Substitutions in a minibinder against a GCN5-related N-acetyltransferase

The target is a bacterial GCN5-related N-acetyltransferase.

Target sequence: MSNLRKLKIGDEDQLKPLFKILTGKEITIDTGSLVVDPNSICLILENTENDIIGFGALIIHKVPTKGEVARIEDVVIAENYQGKGFGKQIMEELINIAKEKNISQINLTSSPMRTAARKLYEKLGFIKGDTDVFYLKL

Starting binder sequence: QEKINPDTISPEQFAAALLNEPEQVAAVLLEIAKGPDPSEAKKRGFPGVQRFVEYYQERARRGDPEAKQKLQLFARYYREARRKAEEEAARQ

Backbone model:
């Protein structure tokens, strides 16, 4: 049993273990800024006891040649809940929100080593792109 | 003068408190930022503050510049409360 809701202030302590799974580091997010930003849709997945077991974000931005598009970022499920369809549940809701907002395109990136996640993305209709991502650390 | 109750306060009352009662707002947000005492079993959601955020997000989405300003002020206060809570935890 699970419930999806938006990020709210006060969620921070429960999110630290999730973000450690995702990044390997202790991460503190600017929750106040995120909860008020209409272009940062952060979803929380809770179990029936209101423990946070999953997170995922839809980040909306403008591209001059494309209009409003979005990225899915930071999808993560607590270890005890992995492999049970919860990642799909978060992804489907993020996609539904993007459709409701008339977002024309959703992008994401995924390591080639994450084979289960990539299979899910293909099942959801994502197509592997033919361009590379370049990073510059500043 | 009524105390801020983060479970029941209305969106308009919280917005007014952001402007007129900054010390009370800071105290409430600090309590939220500190989180529950480790010995407590119940997780709080602070539904009054959550309703404030949702109410003014909707108004800001419809183009109300004052709603956007209220949300930005809230975000600043909460960021300060988070920093203070972390400093207090580090000293203990």
């Amino acid at each position: 049993m699970s419930n999806l809701r938006k990020l709210k202030i006060g969620d921070e302590d429960q999110l630290k273990p999730l973000f450690k799974i995702l990044t390997g580091k202790e991460i503190t997010i600017d929750t106040g800024s995120l909860v008020v930003d209409p272009n940062s849709i952060c979803l929380i997945l809770e179990n029936t006891e209101n423990d946070i077991i999953g997170f995922g974000a839809l980040i909306i931005h403008k591209v001059p040649t494309k209009g409003e598009v979005a990225r899915i970022e930071d999808v993560v499920i607590a270890e005890n809940y992995q492999g049970k369809g919860f990642g799909k549940q978060i992804m489907e809701e993020l996609i539904n929100i993007a459709k409701e907002k008339n977002i024309s395109q959703i992008n994401l990136t995924s390591s080639p080593m994450r084979t289960a996640a990539r299979k899910l993305y293909e099942k959801l209709g994502f197509i592997k792109g033919d361009t590379d991502v370049f990073y510059l650390k500043l | 003068q009524e105390k801020i109750n983060p479970d029941t306060i209305s969106p308009e009352q919280f917005a007014a408190a952001l402007l007129n009662e900054p010390e009370q707002v800071a105290a409430v947000l600090l309590e939220i930022a500190k989180g529950p005492d480790p010995s407590e079993a119940k997780k709080r959601g602070f539904p009054g503050v959550q309703r404030f955020v949702e109410y003014y997000q909707e108004r800001a989405r419809r183009g109300d510049p004052e709603a956007k300003q209220k949300l930005q002020l809230f975000a600043r206060y909460y960021r300060e409360a988070r920093r203070k809570a972390e400093e207090e935890a580090a000293r203990q």

All structures and outcomes described here are computed predictions, not laboratory measurements.

1. The first candidate introduces p.Lys43Gly, p.Phe46Trp and p.Phe74Asn into the binder. In silico it greatly underperforms its parent, the best design so far, which here is the starting sequence. In the parent, loop residue Lys43 lies against target Gln14 and forms a salt bridge with target Asp51, while Phe46 grazes target Ile9. Phe74, on helix 4, covers target Ile9 and Val36. The candidate has no reliable placement on the target. Glycine gives up the charge and asparagine puts a polar amide on a hydrophobic patch, either of which could contribute.

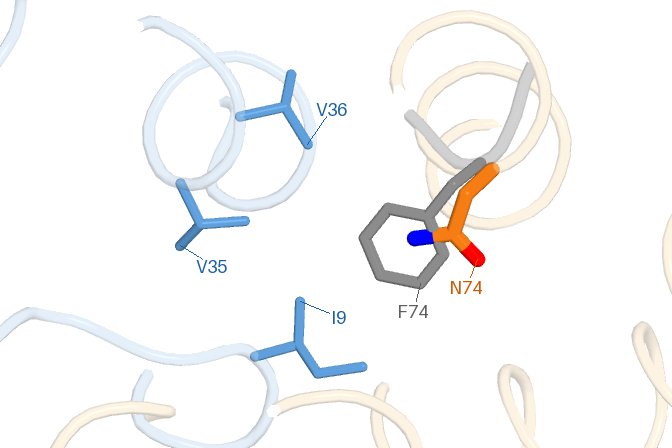
The p.Phe74Asn variant laid onto the parent's pose near target Ile9, Val35 and Val36, with the old side chain gray, the new one orange and target residues blue. Only one of the repeated predictions is pictured each time, with dashes for its possible hydrogen bonds; some don't hold up in repeat predictions, and the text doesn't count them.

2. Combining p.Lys43Leu, p.Leu71Tyr and p.Arg82Asn ranks far worse. Arg82, on helix 4 of the parent, lies along target Glu12, pairs with its charge and donates a hydrogen bond to the backbone of target Ile29. Asparagine is shorter and neutral. Leucine at 43 likewise cannot form a salt bridge, and tyrosine enlarges a side chain that rests on target Val36. No dependable pose emerges, and the effects cannot be separated.

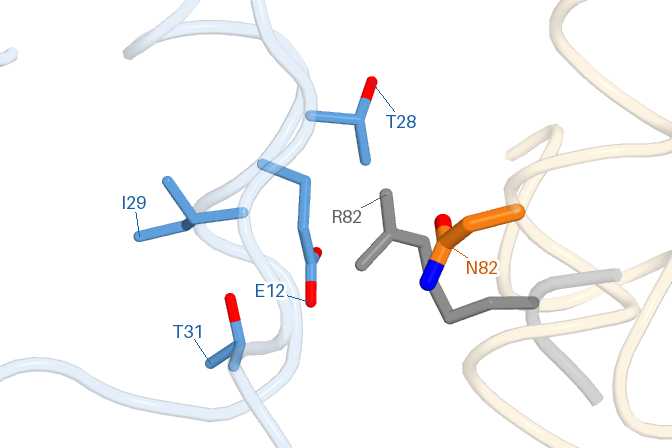
The p.Arg82Asn substitution beside target Glu12, Thr28, Ile29 and Thr31.

3. The single substitution p.Arg82Phe is computed to be unfavorable, and the binder's position becomes uncertain. A phenyl ring offers ample surface, but it can neither balance the carboxylate of target Glu12 nor donate a hydrogen bond to the backbone of target Ile29. This suggests that the site values arginine's polar guanidinium group and that bulk is no replacement.

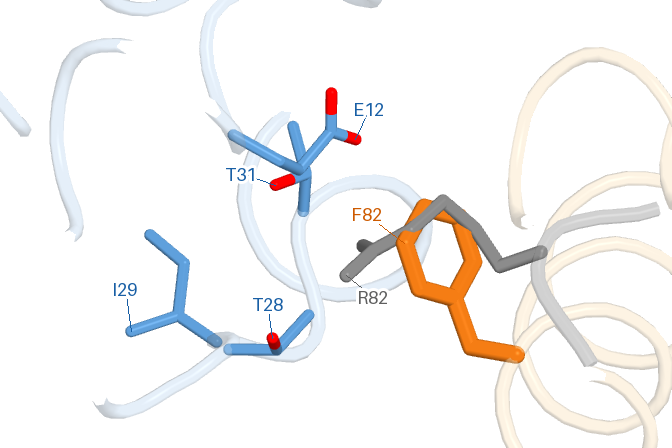
The p.Arg82Phe substitution with target Glu12, Thr28, Ile29 and Thr31.

4. With p.Leu71Val and p.Tyr78Asn, both on helix 4, the modelled interaction gets much weaker. The parent's Tyr78 sets its ring against target Ile9 and Glu12, and hydrogen bonds to both Glu12 and the backbone of target Gly10. Asparagine has less reach, as does valine in place of the leucine that meets target Val36. Shortening both together may leave the helix poorly supported, and no convincing complex is predicted.

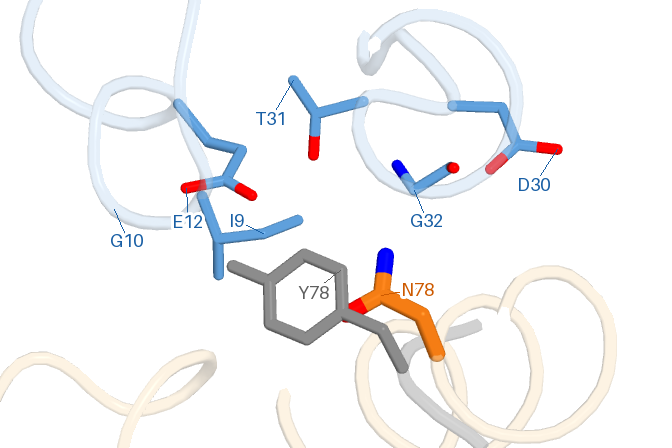
The p.Tyr78Asn substitution near target Ile9, Gly10, Glu12 and Gly32.

5. A candidate bearing p.Phe46His, p.Tyr55Glu and p.Gln57Ala ranks about level with the parent and is not carried forward. Histidine at 46 grazes target Ile9 as phenylalanine did, and position 55 has no lasting target contact in either form. Alanine at 57, on helix 3, gives up glutamine's hydrogen bond to the backbone of target Val35 and only brushes target Val36. Elsewhere, binder Val53 meets target Val35 and binder Glu86 forms a salt bridge with target Lys16, while binder Ala75 leaves target Gly32. Gains and losses may roughly cancel.

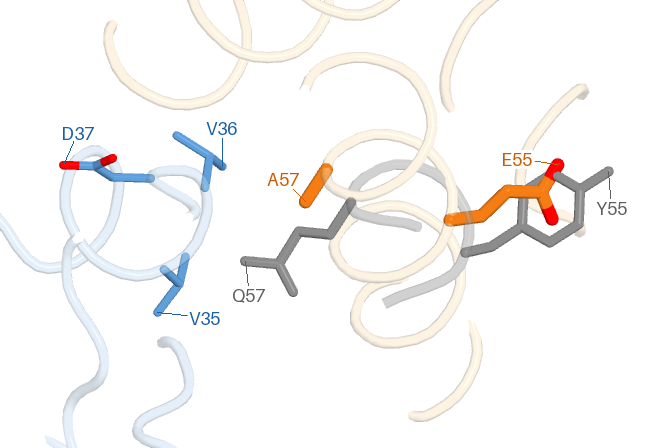
The p.Gln57Ala and p.Tyr55Glu substitutions, shown with target Val35, Val36 and Asp37.

6. The pair p.Tyr78Val and p.Glu86Tyr is computed to be highly unfavorable. Valine keeps position 78 hydrophobic but is short and cannot make tyrosine's hydrogen bonds to target Gly10 and Glu12. Further along helix 4, a large ring replaces Glu86, which only skims target Thr28. Position 78 has more contact to lose, although without a trustworthy pose its responsibility remains an inference.

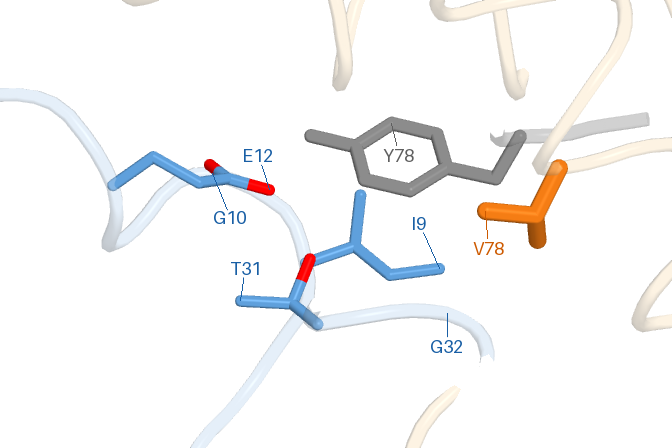
The p.Tyr78Val substitution facing target Ile9, Gly10, Glu12, Thr31 and Gly32.

7. Next come p.Gln50Tyr, p.Tyr78Met and p.Arg82Lys, which together underperform by a wide margin in silico. Gln50, on helix 3 of the parent, makes only glancing contact with target Leu7 and Lys8. The other substitutions alter side chains that converge on target Glu12: methionine has no hydroxyl, and lysine keeps the charge but lacks arginine's broad hydrogen-bonding head. Disturbing both may explain why the binder finds no well-defined position.

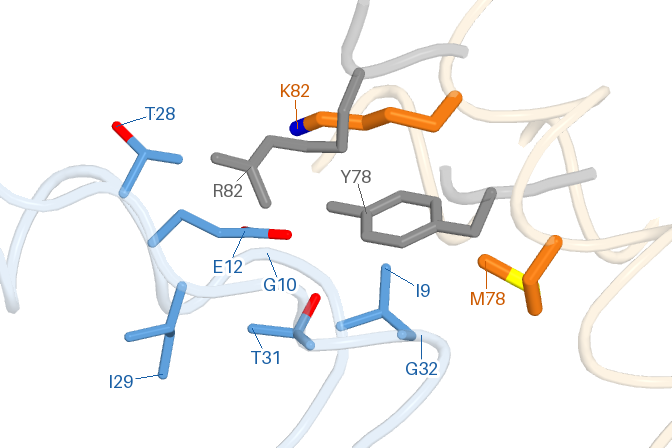
The p.Tyr78Met and p.Arg82Lys substitutions around target Ile9, Glu12, Thr28 and Ile29.

8. Introducing p.Ile32Leu, p.Gln50Leu and p.Tyr78Leu yields a candidate that ranks far worse. In the parent, Ile32 reaches from helix 2 to target Ile9, and leucine changes its shape while preserving its size. At 50, leucine puts a nonpolar group near the charged target Lys8, and at 78 it removes tyrosine's hydrogen bonding. The pose is unresolved, but added aliphatic character evidently does not suffice here.

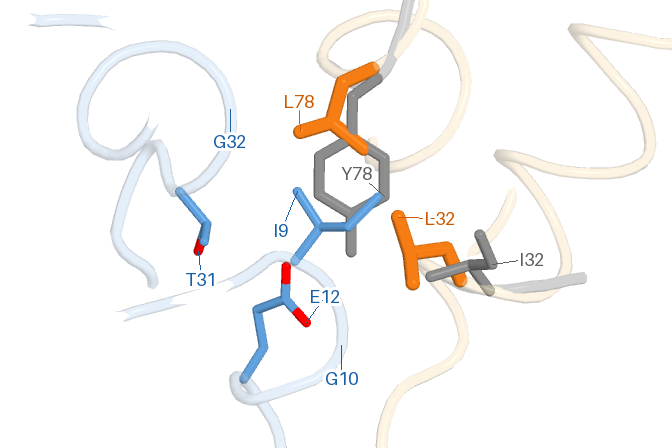
The p.Tyr78Leu and p.Ile32Leu variant laid onto the parent's pose beside target Ile9, Gly10 and Glu12.

9. The aromatic substitutions p.Lys43Tyr and p.Phe74Trp make the modelled interaction much weaker, with no credible pose. Tyrosine cannot reproduce the salt bridge from binder Lys43 to target Asp51. Tryptophan remains largely hydrophobic, but its larger ring may not fit where Phe74 sits against target Ile9 and Val36. Either could account for the result.

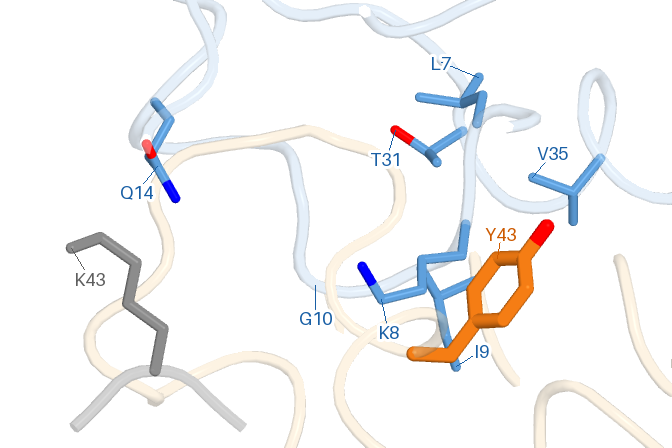
The p.Lys43Tyr variant laid onto the parent's pose near target Leu7, Lys8, Ile9 and Gln14.

10. A candidate with p.Gln13Glu, p.Gln50Glu and p.Lys84Arg outperforms the parent in silico and takes its place. Where Gln50 only brushed target Leu7 and Lys8, Glu50 lies against Lys8 and forms a salt bridge with it. Glutamate supplies the complementary charge at nearly the same size, a plausible source of the gain, though it is not tested alone. Positions 13 and 84, on helices 1 and 4, have no steady partner on the target before or after. Binder Arg44 also comes to rest on target Asn50, while binder Ala75 loses target Gly32 and binder Tyr78 loses its hydrogen bond to target Gly10.

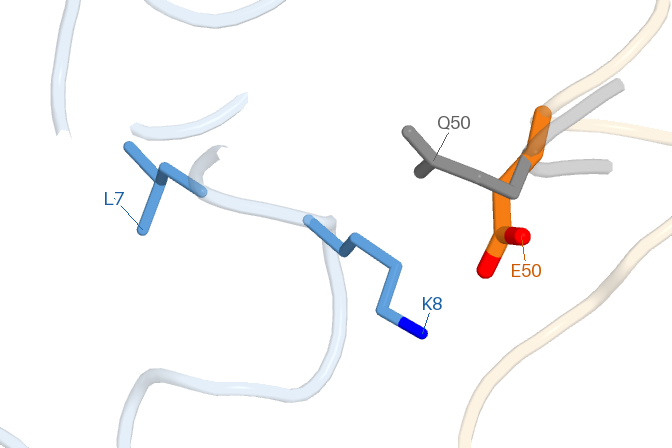
The p.Gln50Glu substitution next to target Leu7 and Lys8.

11. On its own, p.Gln57Ile ranks worse than the new parent. Glutamine hydrogen bonds to the backbone of target Val35 and Val36, whereas isoleucine offers only nonpolar contact with Val36, and the binder shifts. Binder Lys42 gains contact with target Asn50 and binder Arg79 hydrogen bonds to target Ser33, but binder Arg61 approaches the like charge of target Lys101. The binder also loses the contacts of Arg44 with target Asn50 and Val49 with target Ile9, and the salt bridge from Arg82 to target Glu12. Since alanine at 57 is tolerated in candidate 5, isoleucine's branched bulk may matter as well as the missing hydrogen bonds.

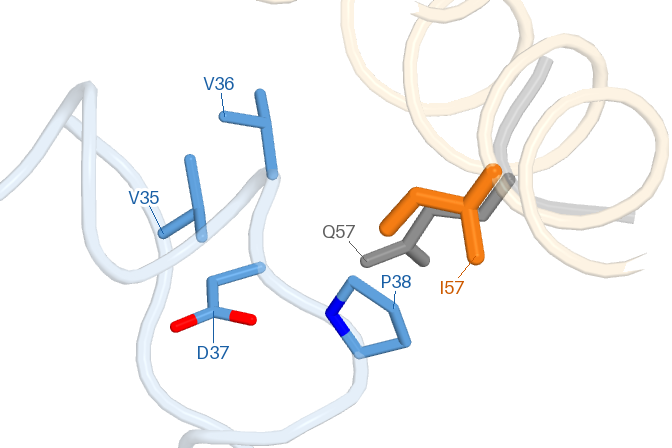
The p.Gln57Ile substitution alongside target Val35, Val36, Asp37 and Pro38.

12. The set p.Arg44Gln, p.Tyr78Asp and p.Arg79Ile is computed to be strongly unfavorable. The parent's loop residue Arg44 touches target Asn50 and makes a backbone hydrogen bond with target Lys8. Tyr78 lies on target Ile9, Glu12 and Gly32, and Arg79, next to it on helix 4, pairs with target Asp30. The candidate removes that salt bridge and places a carboxylate near Glu12. Poorer charge matching with this acidic surface probably contributes to the lack of a settled pose.

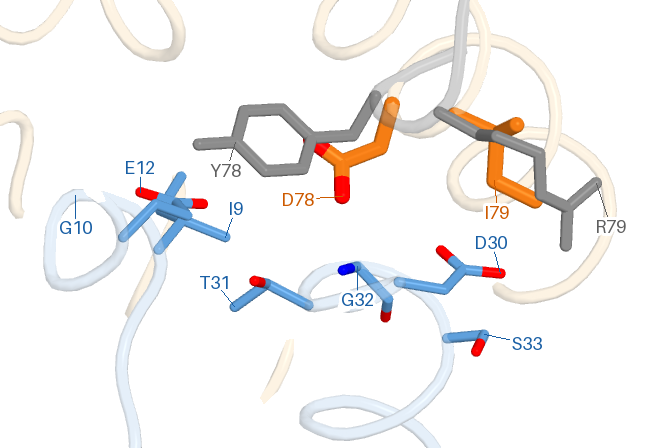
The p.Tyr78Asp and p.Arg79Ile variant laid onto the parent's pose near target Ile9, Glu12, Asp30 and Gly32.

13. With p.Gln24Lys and p.Gly45Ser, the modelled interaction gets stronger, and this candidate becomes the parent. Position 24, on helix 2, makes no regular target contact as either residue. Ser45 lightly touches target Lys8, where glycine had no steady contact, while binder Arg44 leaves target Asn50 and binder Tyr78 leaves target Gly32. These contacts do not explain the gain. Serine might restrain the loop, but that is conjecture.

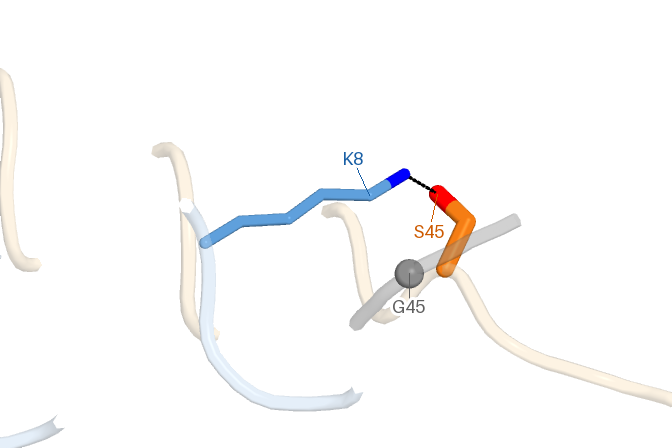
The p.Gly45Ser substitution beside target Lys8.

14. Pairing p.Val49Ile with p.Tyr78Asn is computed to be roughly neutral, so the parent stays. On helix 3, Val49 rests against target Ile9, but Ile49 only skims it in this candidate. Asn78 trades tyrosine's contacts with target Ile9 and Glu12 for one with target Gly32. Binder Phe46 and Val53 gain contact with target Gly10 and Val35, respectively, while binder Ile32 loses target Ile9 and binder Arg82 loses its hydrogen bond to target Ile29. Tyr78 can therefore be replaced in this setting, apparently with some rearrangement.

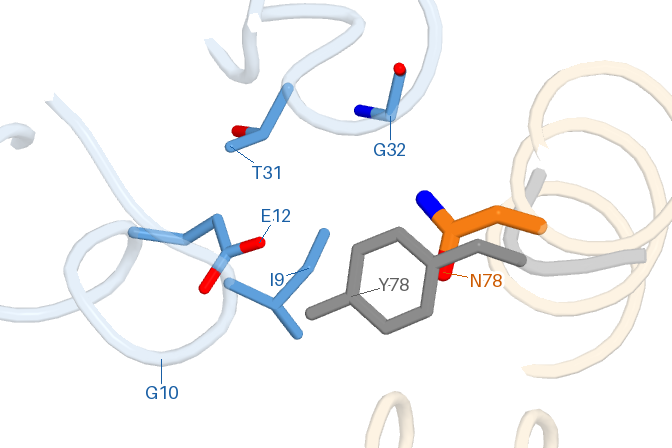
The p.Tyr78Asn substitution with target Ile9, Gly10, Glu12, Thr31 and Gly32.

15. The candidate carrying p.Phe46Leu and p.Leu71Met underperforms in silico. Leu46 sits against target Ile9, where phenylalanine only grazed Ile9 and Gly10, and Met71 retains leucine's contact with target Val36. Binder Gln57 gains packing with target Val36 and Pro38, and binder Arg61 also meets Pro38. The contacts leave the decline unexplained, a reminder that more contact need not mean a better fit.

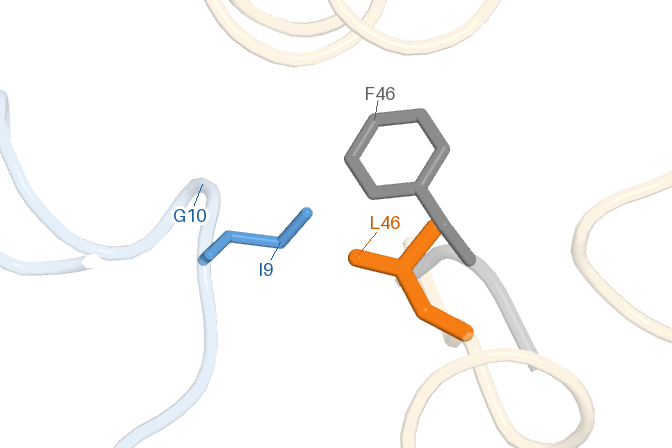
The p.Phe46Leu substitution near target Ile9 and Gly10.

16. Together, the helix 4 substitutions p.Leu71Asn, p.Phe74Tyr and p.Glu86Phe rank far worse. Asn71 still meets target Val36, and Tyr74 keeps target Ile9 and Val36 while adding target Gly32. Phe86 loses glutamate's faint contact with target Thr28. Binder Val53, Gln57 and Arg61 settle on target Val35, Val36 and Pro38, respectively, but binder Val49 leaves target Ile9. Bringing an amide and a hydroxyl onto a hydrophobic patch may cost their hydration without providing hydrogen bonds in return.

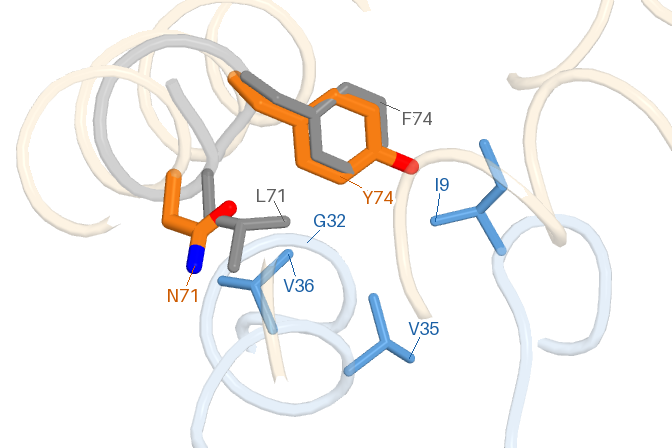
The p.Phe74Tyr and p.Leu71Asn substitutions against target Ile9, Gly32, Val35 and Val36.

17. After p.Ile32Leu, p.Glu50Asp and p.Arg82Ile, the modelled interaction is far weaker. Leu32 holds on to target Ile9 and adds target Gly10. Asp50 keeps its charge but only brushes target Lys8 and Ile9, apparently too short for the salt bridge. Ile82 lies on target Thr28, abandoning arginine's contacts with target Glu12 and Ile29. Binder Glu86 gains a hydrogen bond to Thr28, and binder Val49 loses Ile9. The lost polar pairings are the likeliest causes, though neither is isolated here.

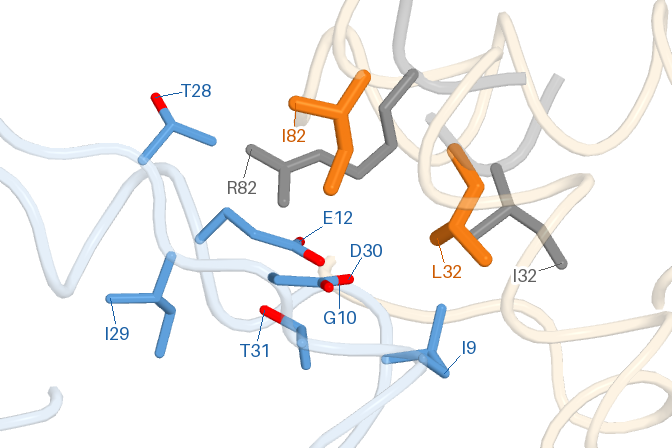
The p.Arg82Ile and p.Ile32Leu substitutions with target Ile9, Gly10, Glu12, Thr28 and Ile29.

18. The conservative substitutions p.Val49Leu, p.Leu71Ile and p.Arg82Lys are computed to be very unfavorable in combination. Ile71 preserves the contact with target Val36, but Leu49 and binder Ile32 both lose target Ile9. Lys82 scarcely reaches target Glu12 and lacks arginine's hydrogen bond to the backbone of target Ile29. New packing of binder Phe46, Val53 and Gln57 on target Ile9, Val35 and Val36, respectively, does not compensate. Preserving chemical class seems insufficient when side-chain geometry changes.

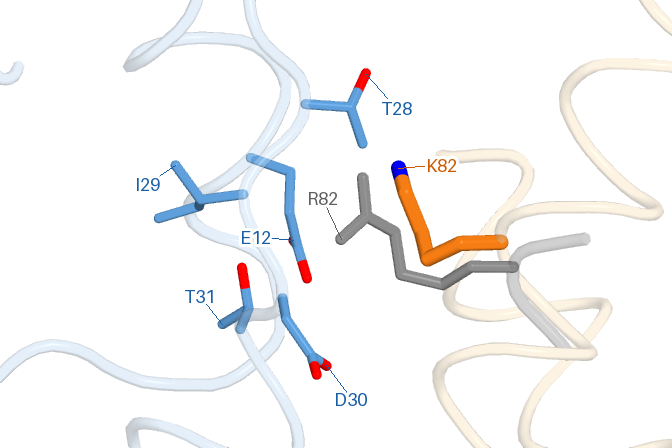
The p.Arg82Lys substitution near target Glu12, Thr28, Ile29, Asp30 and Thr31.

19. Applied alone, p.Val49Ile outperforms the parent in silico and is retained. Both residues lie against target Ile9, and no other contact change is seen. Isoleucine keeps valine's branch next to the backbone and adds a carbon, which may fill the space more snugly. The same substitution brings no net gain in candidate 14, suggesting that p.Tyr78Asn cancels its benefit there.

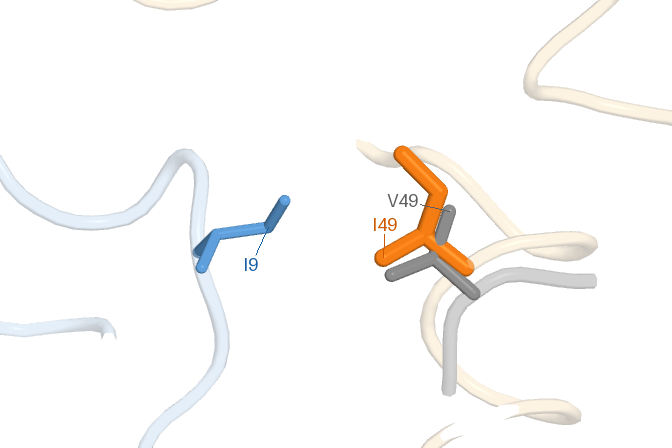
The p.Val49Ile substitution beside target Ile9.

Candidate 19 is the best design overall. It ranks far better than the starting binder, has a confidently predicted interface, and carries p.Gln13Glu, p.Gln24Lys, p.Gly45Ser, p.Val49Ile, p.Gln50Glu and p.Lys84Arg.

Final binder sequence: QEKINPDTISPEEFAAALLNEPEKVAAVLLEIAKGPDPSEAKKRSFPGIERFVEYYQERARRGDPEAKQKLQLFARYYREARRRAEEEAARQ

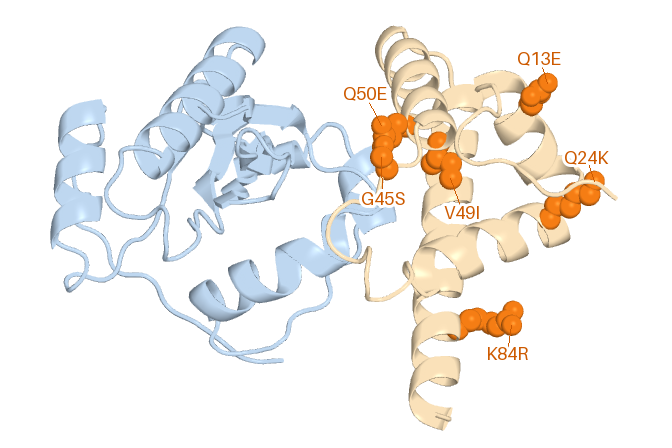
The whole final complex, with the target pale blue, the binder pale orange and side chains that differ from the start as orange spheres.

The predictions favor a closely fitted hydrophobic cluster around target Ile9, supplied by binder Ile32, Phe46, Ile49, Phe74 and Tyr78. Binder Leu71 and Phe74 extend it over target Val36, and binder Ala75 rests on target Ser33. Isoleucine is preferred to valine at 49. Every candidate that alters 71 or 74 ranks worse, although always alongside other substitutions.

Around this cluster, the predictions favor polar side chains with the right charge and reach. These are glutamate at 50 for target Lys8, arginine at 79 for target Asp30, and arginine at 82 for target Glu12 and the backbone of target Ile29. Tyrosine suits 78, where it both packs and hydrogen bonds to Glu12, and glutamine suits 57, facing the backbone of target Val35.

The clearest changes to avoid are phenylalanine at 82 and isoleucine at 57, each computed to be unfavorable alone. With less certainty, the predictions also disfavor polar groups against target Val36, an acid near target Glu12, and lookalike replacements such as aspartate at 50, lysine at 82 or leucine at 49.